# Mutating a minibinder against an ArpU family phage transcriptional regulator

The target is the ArpU family phage transcriptional regulator from Lactobacillus pasteurii DSM 23907 = CRBIP 24.76.

Target sequence: MGIDDIETTKNVKSFFESDFWHYVQQGGIHPNQLSSPQLDGISAHTNINGLESSLINQMNKADRAQYLATTILIALFDCSDFEYERHKTIMHRLFVKHMTQEQVCISLNFSQYQLRKQLTLGCIEFAERLNYWRIKRDATELPNLIVEKTNDI

Starting binder sequence: DDEEEKRALRREAERIAKEAMEELPNPSNASTLRLLMRLLDILDEGEDNFDEDNFDKVLRIIDILTR

A model of the two together, with the target as the first chain:
């Protein structure tokens, strides 16, 4: 049996701190009718061919980032959220809403010890759910965050 | 009684949402990400006060996500 709790948790935390919000922001950015800049074509959407190619490339990147971020959120949504194991809510509040651990403790009436324990368990669960969903949705740009112990224990 | 009914309604909304997540089509919907974020917020805000309005919001979001 061999998940390395410490290293897996570190991977999950790092993932939410570095890559996740990048995908979310990039996926939420789309070249809407940039006529929101509703300026007389001075916006980023001009009729220059090179600029058109760049806008098309940004749209494709945004579509893929949206798909990847969606997959991350599906994995988060798939984590347990009952009674003492508020894994989805803990990670949602810490990693997505950027609440502090103290704020989450207060909001859930958890001790700091209980929060850290459930966060570790939640991060492991998230890593497992992300690994399932990244494969199922063919979103393999997303990493496998699970770290197994180096020997067969 | 009313508290248990509210909790049951929230549990049903979560069950429906989880089932929908397993069957999401490839996202061709530009708002999919925002809708999922809102769905998380609605379920988080509702906790022990989940009412029929919250339930209807969840169903509407799921309907849009699964088009």
């Amino acid at each position: 049996m061999g998940i390395d709790d410490i290293e897996t948790t570190k991977n999950v935390k790092s993932f939410f701190e570095s890559d996740f919000w990048h995908y979310v922001q990039q996926g939420g950015i789309h070249p809407n009718q940039l006529s929101s800049p509703q300026l007389d074509g001075i916006s980023a959407h001009t009729n220059i061919n090179g600029l058109e190619s760049s806008l098309i490339n940004q749209m494709n990147k945004a579509d893929r980032a949206q798909y990847l971020a969606t997959t991350i959120l599906i994995a988060l949504f798939d984590c347990s959220d009952f009674e003492y194991e508020r894994h989805k809510t803990i990670m949602h509040r810490l990693f997505v809403k950027h609440m502090t651990q103290e704020q989450v403790c207060i909001s859930l009436n958890f001790s700091q010890y209980q929060l850290r324990k459930q966060l570790t368990l939640g991060c492991i669960e998230f890593a497992e759910r992300l690994n399932y969903w990244r494969i199922k949705r063919d979103a393999t740009e997303l990493p496998n965050l699970i770290v197994e112990k180096t020997n067969d224990i | 009684d009313d508290e248990e009914e509210k909790r049951a309604l929230r549990r049903e909304a979560e069950r429906i949402a989880k089932e929908a997540m397993e069957e999401l089509p490839n996202p061709s919907n530009a708002s999919t990400l925002r809708l999922l974020m809102r769905l998380l917020d609605i379920l988080d805000e509702g906790e022990d006060n989940f009412d029929e309005d919250n339930f209807d919001k969840v169903l509407r979001i799921i309907d849009i996500l699964t088009r």

All structures and effects on binding described here are computed predictions, not measurements.

## E14Q, L24S, L39R and E47F

This mutant is computed to be strongly unfavorable against the starting design, which stays the reference. It cannot be placed reliably on the target, so only the old contacts offer clues. Binder L39 rests on target F77, while binder E14 pairs with target K88, and binder E47 with target R86 and R93. Putting a charge beside F77 while removing those salt bridges is a plausible cause, but no mutation can be blamed individually.

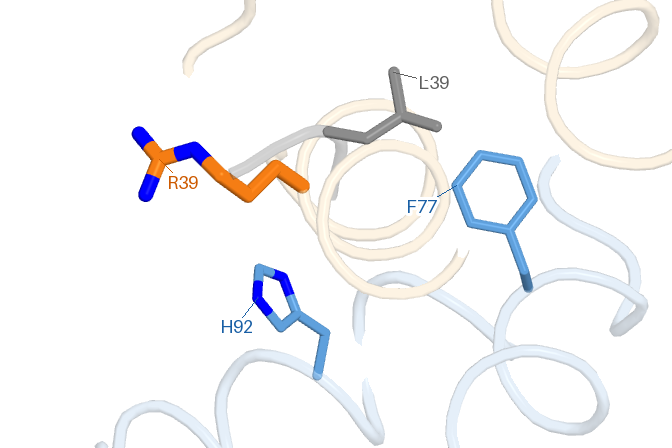
Binder L39R, laid onto the starting pose near target F77 and H92, with the old side chain gray, the new one orange and target residues blue. In every panel, a dashed line is a polar contact in that particular model; only those that persist from model to model count as bonds in the text.

## K18Y, M21R and L36F

Together these are computed to be roughly neutral and are not kept. Binder Y18 touches target F77 as the lysine does, and F36 trades target T70 for I74 and F77 while retaining L73. Binder position 21 gives up I74 and F77 for a salt bridge to target D78 and contact with W133. Packing gained on one helix may offset packing lost on the other.

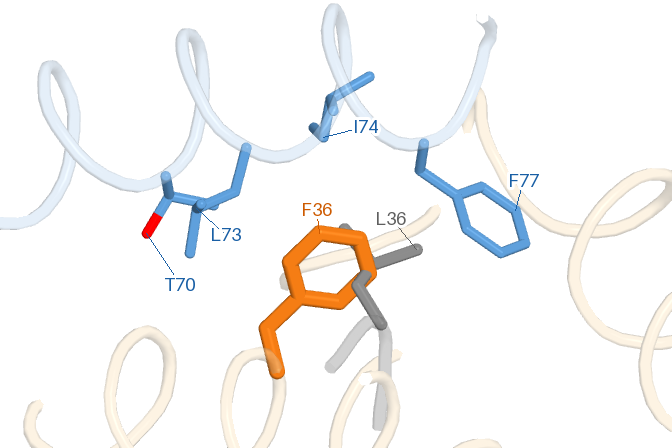
Binder L36F beside target T70, L73, I74 and F77.

## R10Y and L33F

The modelled interface improves with this pair, which becomes the reference. On binder helix 2, F33 keeps the leucine's contacts with target V24, A69 and L73 and, in this model, reaches F20. On helix 1, Y10 loses a salt bridge to target D81 but also removes a positive charge near target R86 and K88. Fuller hydrophobic packing and reduced repulsion could both contribute.

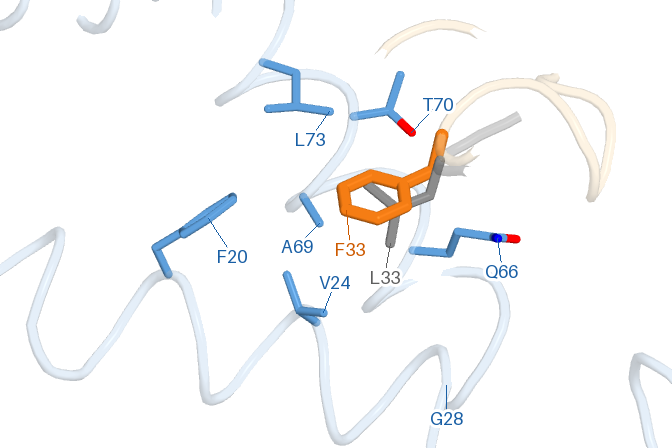
Binder L33F among target residues including F20, V24, A69 and L73.

## L40F

On its own, L40F is computed to be favorable, and it is carried forward. The leucine on binder helix 2 touches target F77, K88 and H92. Phenylalanine keeps these and adds L73 and L76, although binder L39 loses contact with F77. The gain belongs to this one mutation, probably because the larger ring fills a mostly hydrophobic site more completely.

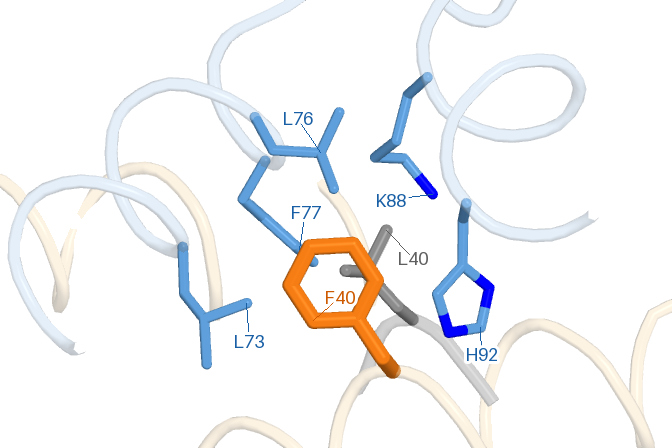
Binder L40F with target L73, L76, F77, K88 and H92.

## R11E, E14Q, N26E and L43M

The modelled interface improves, and all four mutations enter the reference. Binder E14 pairs with target K88 but also lies near the acidic D81. Neutral Q14 gives up the salt bridge and hydrogen bonds to the D81 backbone, which plausibly replaces repulsion with a useful contact.

Binder M43 stays on target F77, E11 only grazes target F82, and E26 loses the asparagine's hydrogen bond to target Y67 in this model. E14Q also appears in the first mutant, a reminder that a group's outcome says little about each member.

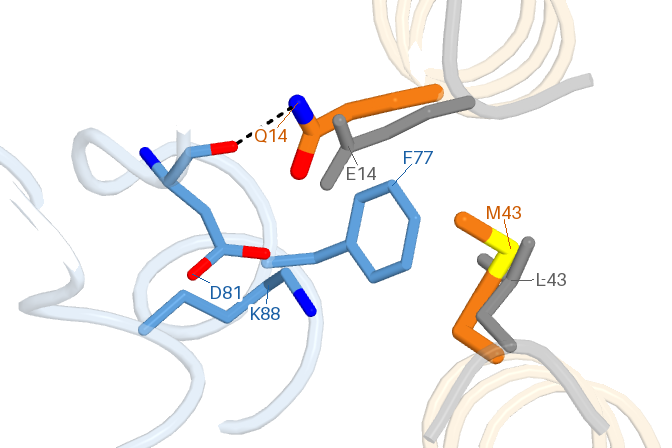
Binder E14Q and L43M near target F77, D81 and K88.

## Q14R, F33E and E47G

This combination is computed to be unfavorable and is dropped. Binder E33 retains only target A69, losing V24 and L73, and G47 cannot make the salt bridges to target R86 and R93. Binder R14 hydrogen bonds to the backbone of target F77 and C79, but brings its charge close to K88. A carboxylate on a hydrophobic patch is a likely cost, though all three changes may matter.

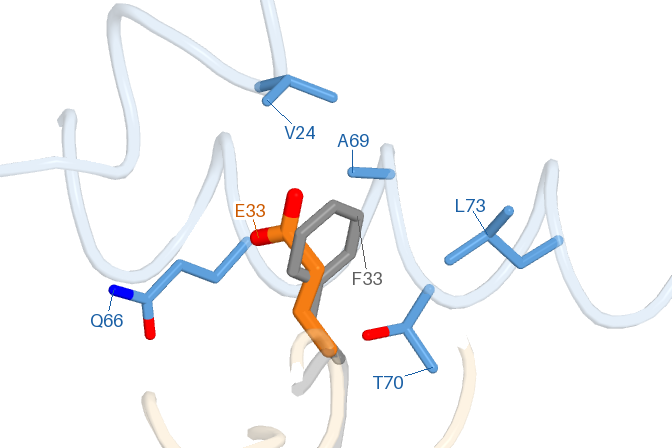
Binder F33E facing target V24, Q66, A69, T70 and L73.

## R34T

R34T leaves the modelled interface essentially unchanged, so the reference keeps its arginine. Neither side chain at this helix 2 position makes a lasting contact with the target, which fits the result.

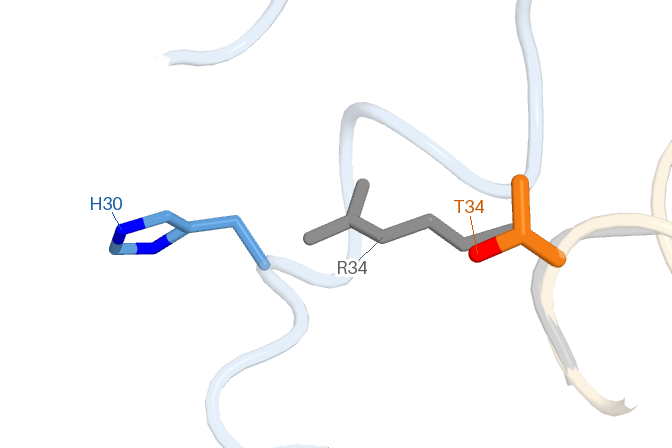
Binder R34T with target H30.

## F40Y and D41L

The computed effect is about neutral, and neither mutation is adopted. Binder Y40 preserves the phenylalanine's packing and adds hydrogen bonds to the backbone of target L73 and F77. Binder L41 loses only a marginal contact with target H92. The new bonds may merely repay the cost of removing a hydroxyl from water.

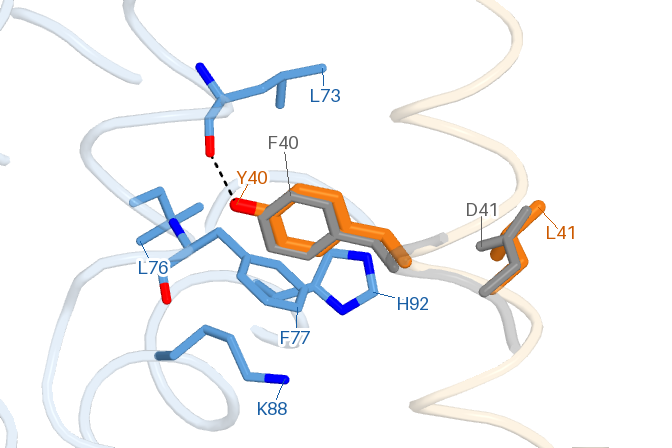
Binder F40Y and D41L near target L73, L76, F77, K88 and H92.

## R7K

This conservative swap makes no appreciable difference to the modelled interface and is not retained. Binder K7 forms a salt bridge with target E83, where the arginine has no stable partner. A charge pair at the interface's edge may add little because water competes for both groups.

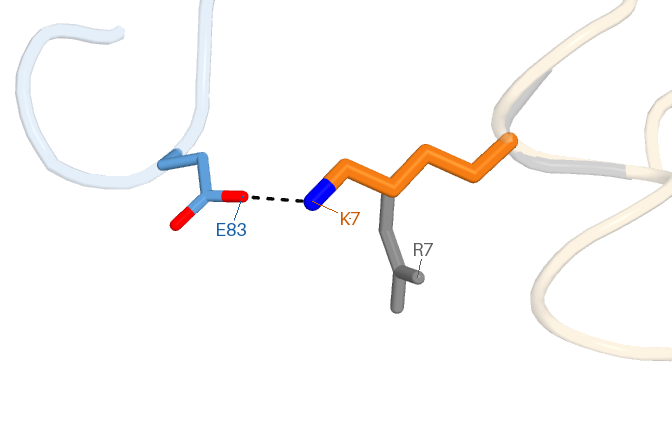
Binder R7K beside target E83.

## Q14L, E22I, F33Y and F40Y

With these four, the modelled interface deteriorates and the reference stands. Binder L14 exchanges its hydrogen bond to the target D81 backbone for broader packing. Binder I22 still touches target W133 but loses the polar links to Y132 and K136, and Y33 brings a hydroxyl to the patch around target V24 and L73. Binder Y40 makes the same contacts as in the neutral F40Y and D41L mutant, so suspicion falls more on the other three.

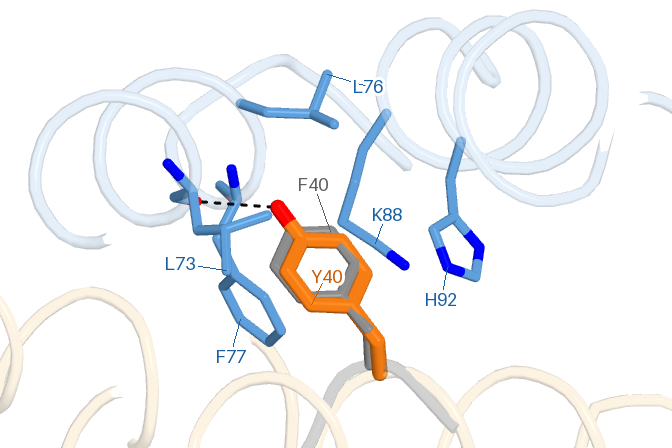
Binder F40Y against target L73, L76, F77, K88 and H92.

## A30P

A30P is computed to be neutral, and alanine stays. At the start of binder helix 2, P30 makes a backbone hydrogen bond to target Q66, which binder F33 now touches too. Proline is often tolerated in a helix's first turn, which may explain the lack of a penalty.

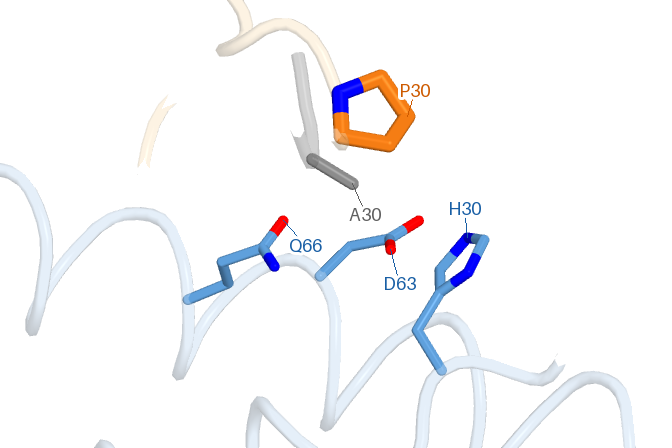
Binder A30P near target H30, D63 and Q66.

## Q14H, S28Y, L39M and F40V

The modelled interface deteriorates sharply, and the mutant is discarded. No trustworthy binding arrangement emerges, so its contacts are unknown. In the reference, binder F40 spans target L73, L76, F77, K88 and H92, and a short, branched valine is unlikely to fill that space. This would agree with the L40F result, but the hydrogen bonds from binder Q14 to target D81 and binder S28 to target R137 are also at risk.

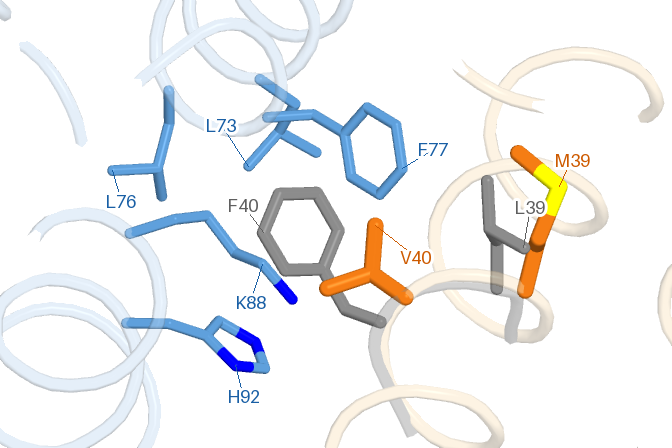
Binder F40V and L39M with target L73, L76, F77, K88 and H92.

## Q14F

The modelled interface neither improves nor deteriorates noticeably, so Q14 remains. Binder F14 loses the hydrogen bond to the target D81 backbone but lies against F77, D81, F82 and K88, while binder Y10 gains a hydrogen bond to target R86. These additions seem to make up for the lost bond without surpassing it.

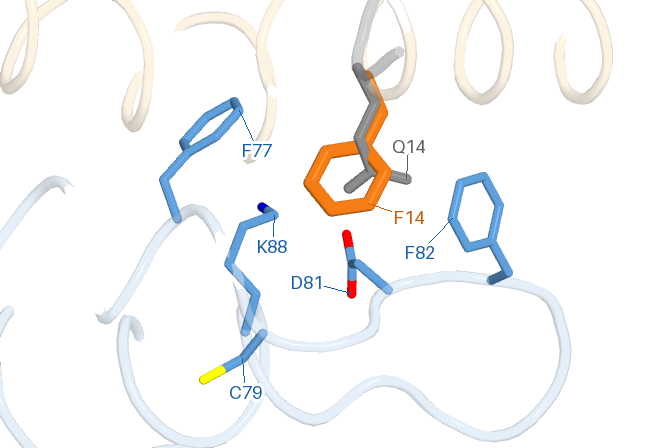
Binder Q14F among target F77, C79, D81, F82 and K88.

## E11W, E22R and E47Q

This triple mutant is computed to be favorable and becomes the reference. Binder W11 settles on target F82, joined by binder R7 and Y10. Binder R22 keeps target W133 and loses the bonds to Y132 and K136, but no longer presents a negative charge to D78. In the binder loop, Q47 trades salt bridges with target R86 and R93 for packing on R86 and a hydrogen bond to the E83 backbone.

Covering F82 and easing repulsion may outweigh the lost salt bridges, although the contributions cannot be separated.

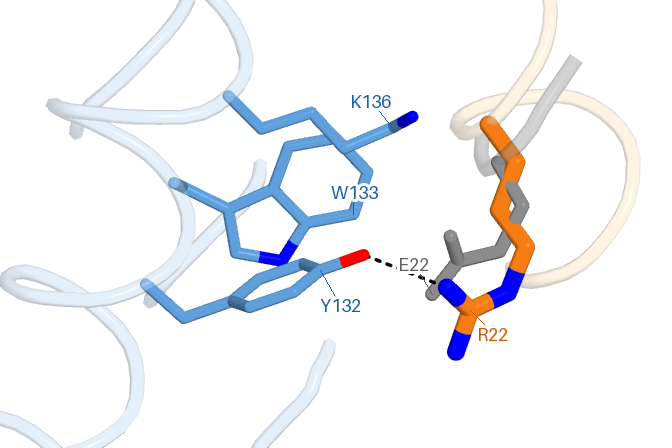
Binder E22R beside target Y132, W133 and K136.

## N29Y and A30K

The pair is computed to be unfavorable and is left behind. Local contacts do not explain why: binder Y29 gains packing on target D63 and Y67, and K30 keeps the backbone hydrogen bond to target Q66. The losses are distant, with binder R7 and Y10 leaving target F82 and binder Q47 losing its bond to target E83, perhaps through a shift in the pose.

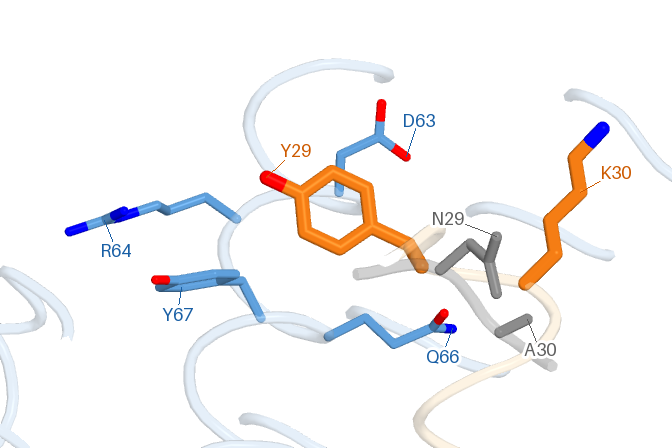
Binder N29Y and A30K near target D63, R64, Q66 and Y67.

## A17G and G46F

Little changes in the computed outcome, and the reference is retained. Binder G17 loses most of the alanine's contact with target F77, and F46 in the loop finds no steady partner. Binder Y10 and W11 gain packing around target D81, possibly offsetting reduced coverage of target F82 and the loss of binder Q14's hydrogen bond.

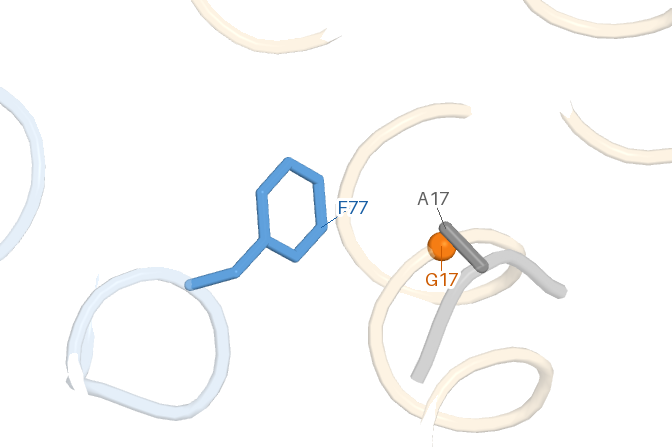
Binder A17G next to target F77.

## R7K, I42L and N54I

Here the modelled interface deteriorates, so none of the three is kept. Binder R7 touches target F82 in the current reference, and K7 does not. Binder Y10 also leaves F82, and hydrogen bonds involving target E83 and R93 disappear. Binder positions 42 and 54 make no steady target contact before or after. Since R7K alone is neutral in the earlier reference, either its context now matters or the other mutations act indirectly through the binder's fold.

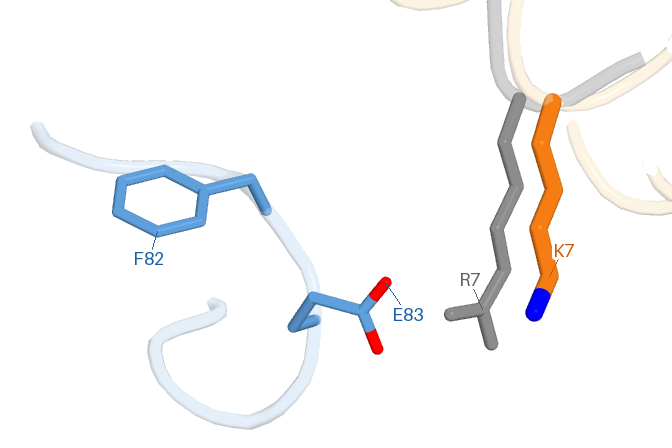
Binder R7K with target F82 and E83.

## The final design and what the target wants

The best design is the reference reached with E11W, E22R and E47Q. Relative to the start, it carries R10Y, R11W, E14Q, E22R, N26E, L33F, L40F, L43M and E47Q. It is computed to be far more favorable than the starting binder, with a confidently predicted interface.

Final binder sequence: DDEEEKRALYWEAQRIAKEAMRELPEPSNASTFRLLMRLFDIMDEGQDNFDEDNFDKVLRIIDILTR

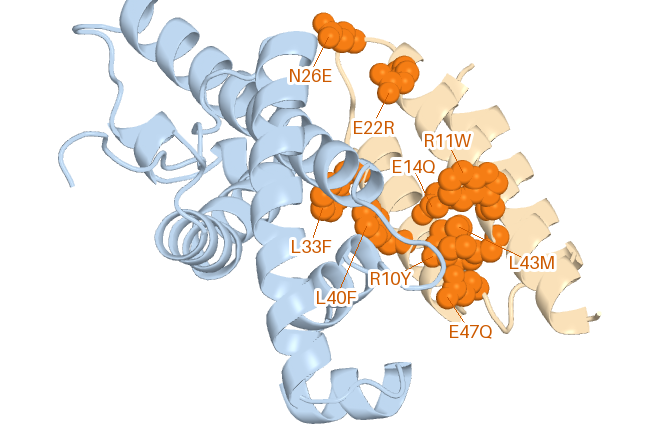
The whole final complex, with the target pale blue, the binder pale orange and side chains that differ from the start as orange spheres.

The predictions favor a hydrophobic face over target L73, I74 and F77, supplied by binder A17, M21, L36, M37, L39 and M43 along with two phenylalanines. Binder F40 has the clearest support, as its gain is isolated, and tyrosine there shows no advantage. Binder F33 appears to suit the patch formed by target V24, A69 and L73.

Along the target loop from D81 to R86, the predictions favor a design with aromatics at binder positions 10 and 11 and uncharged residues at 14 and 47. Glutamine and phenylalanine do about equally well at 14. Binder D44 supplies an acid for target R93 and K97, R22 rests on target W133, and E26 hydrogen bonds to target Y67 in the final model.

The unfavorable mutants suggest avoiding charge at binder positions 33 and 39, a small side chain at 40, and changes that loosen the contacts with target F82 and E83 together, though each warning comes from combined mutations. An extra salt bridge or hydrogen bond at the rim is not, by itself, enough to improve predicted binding.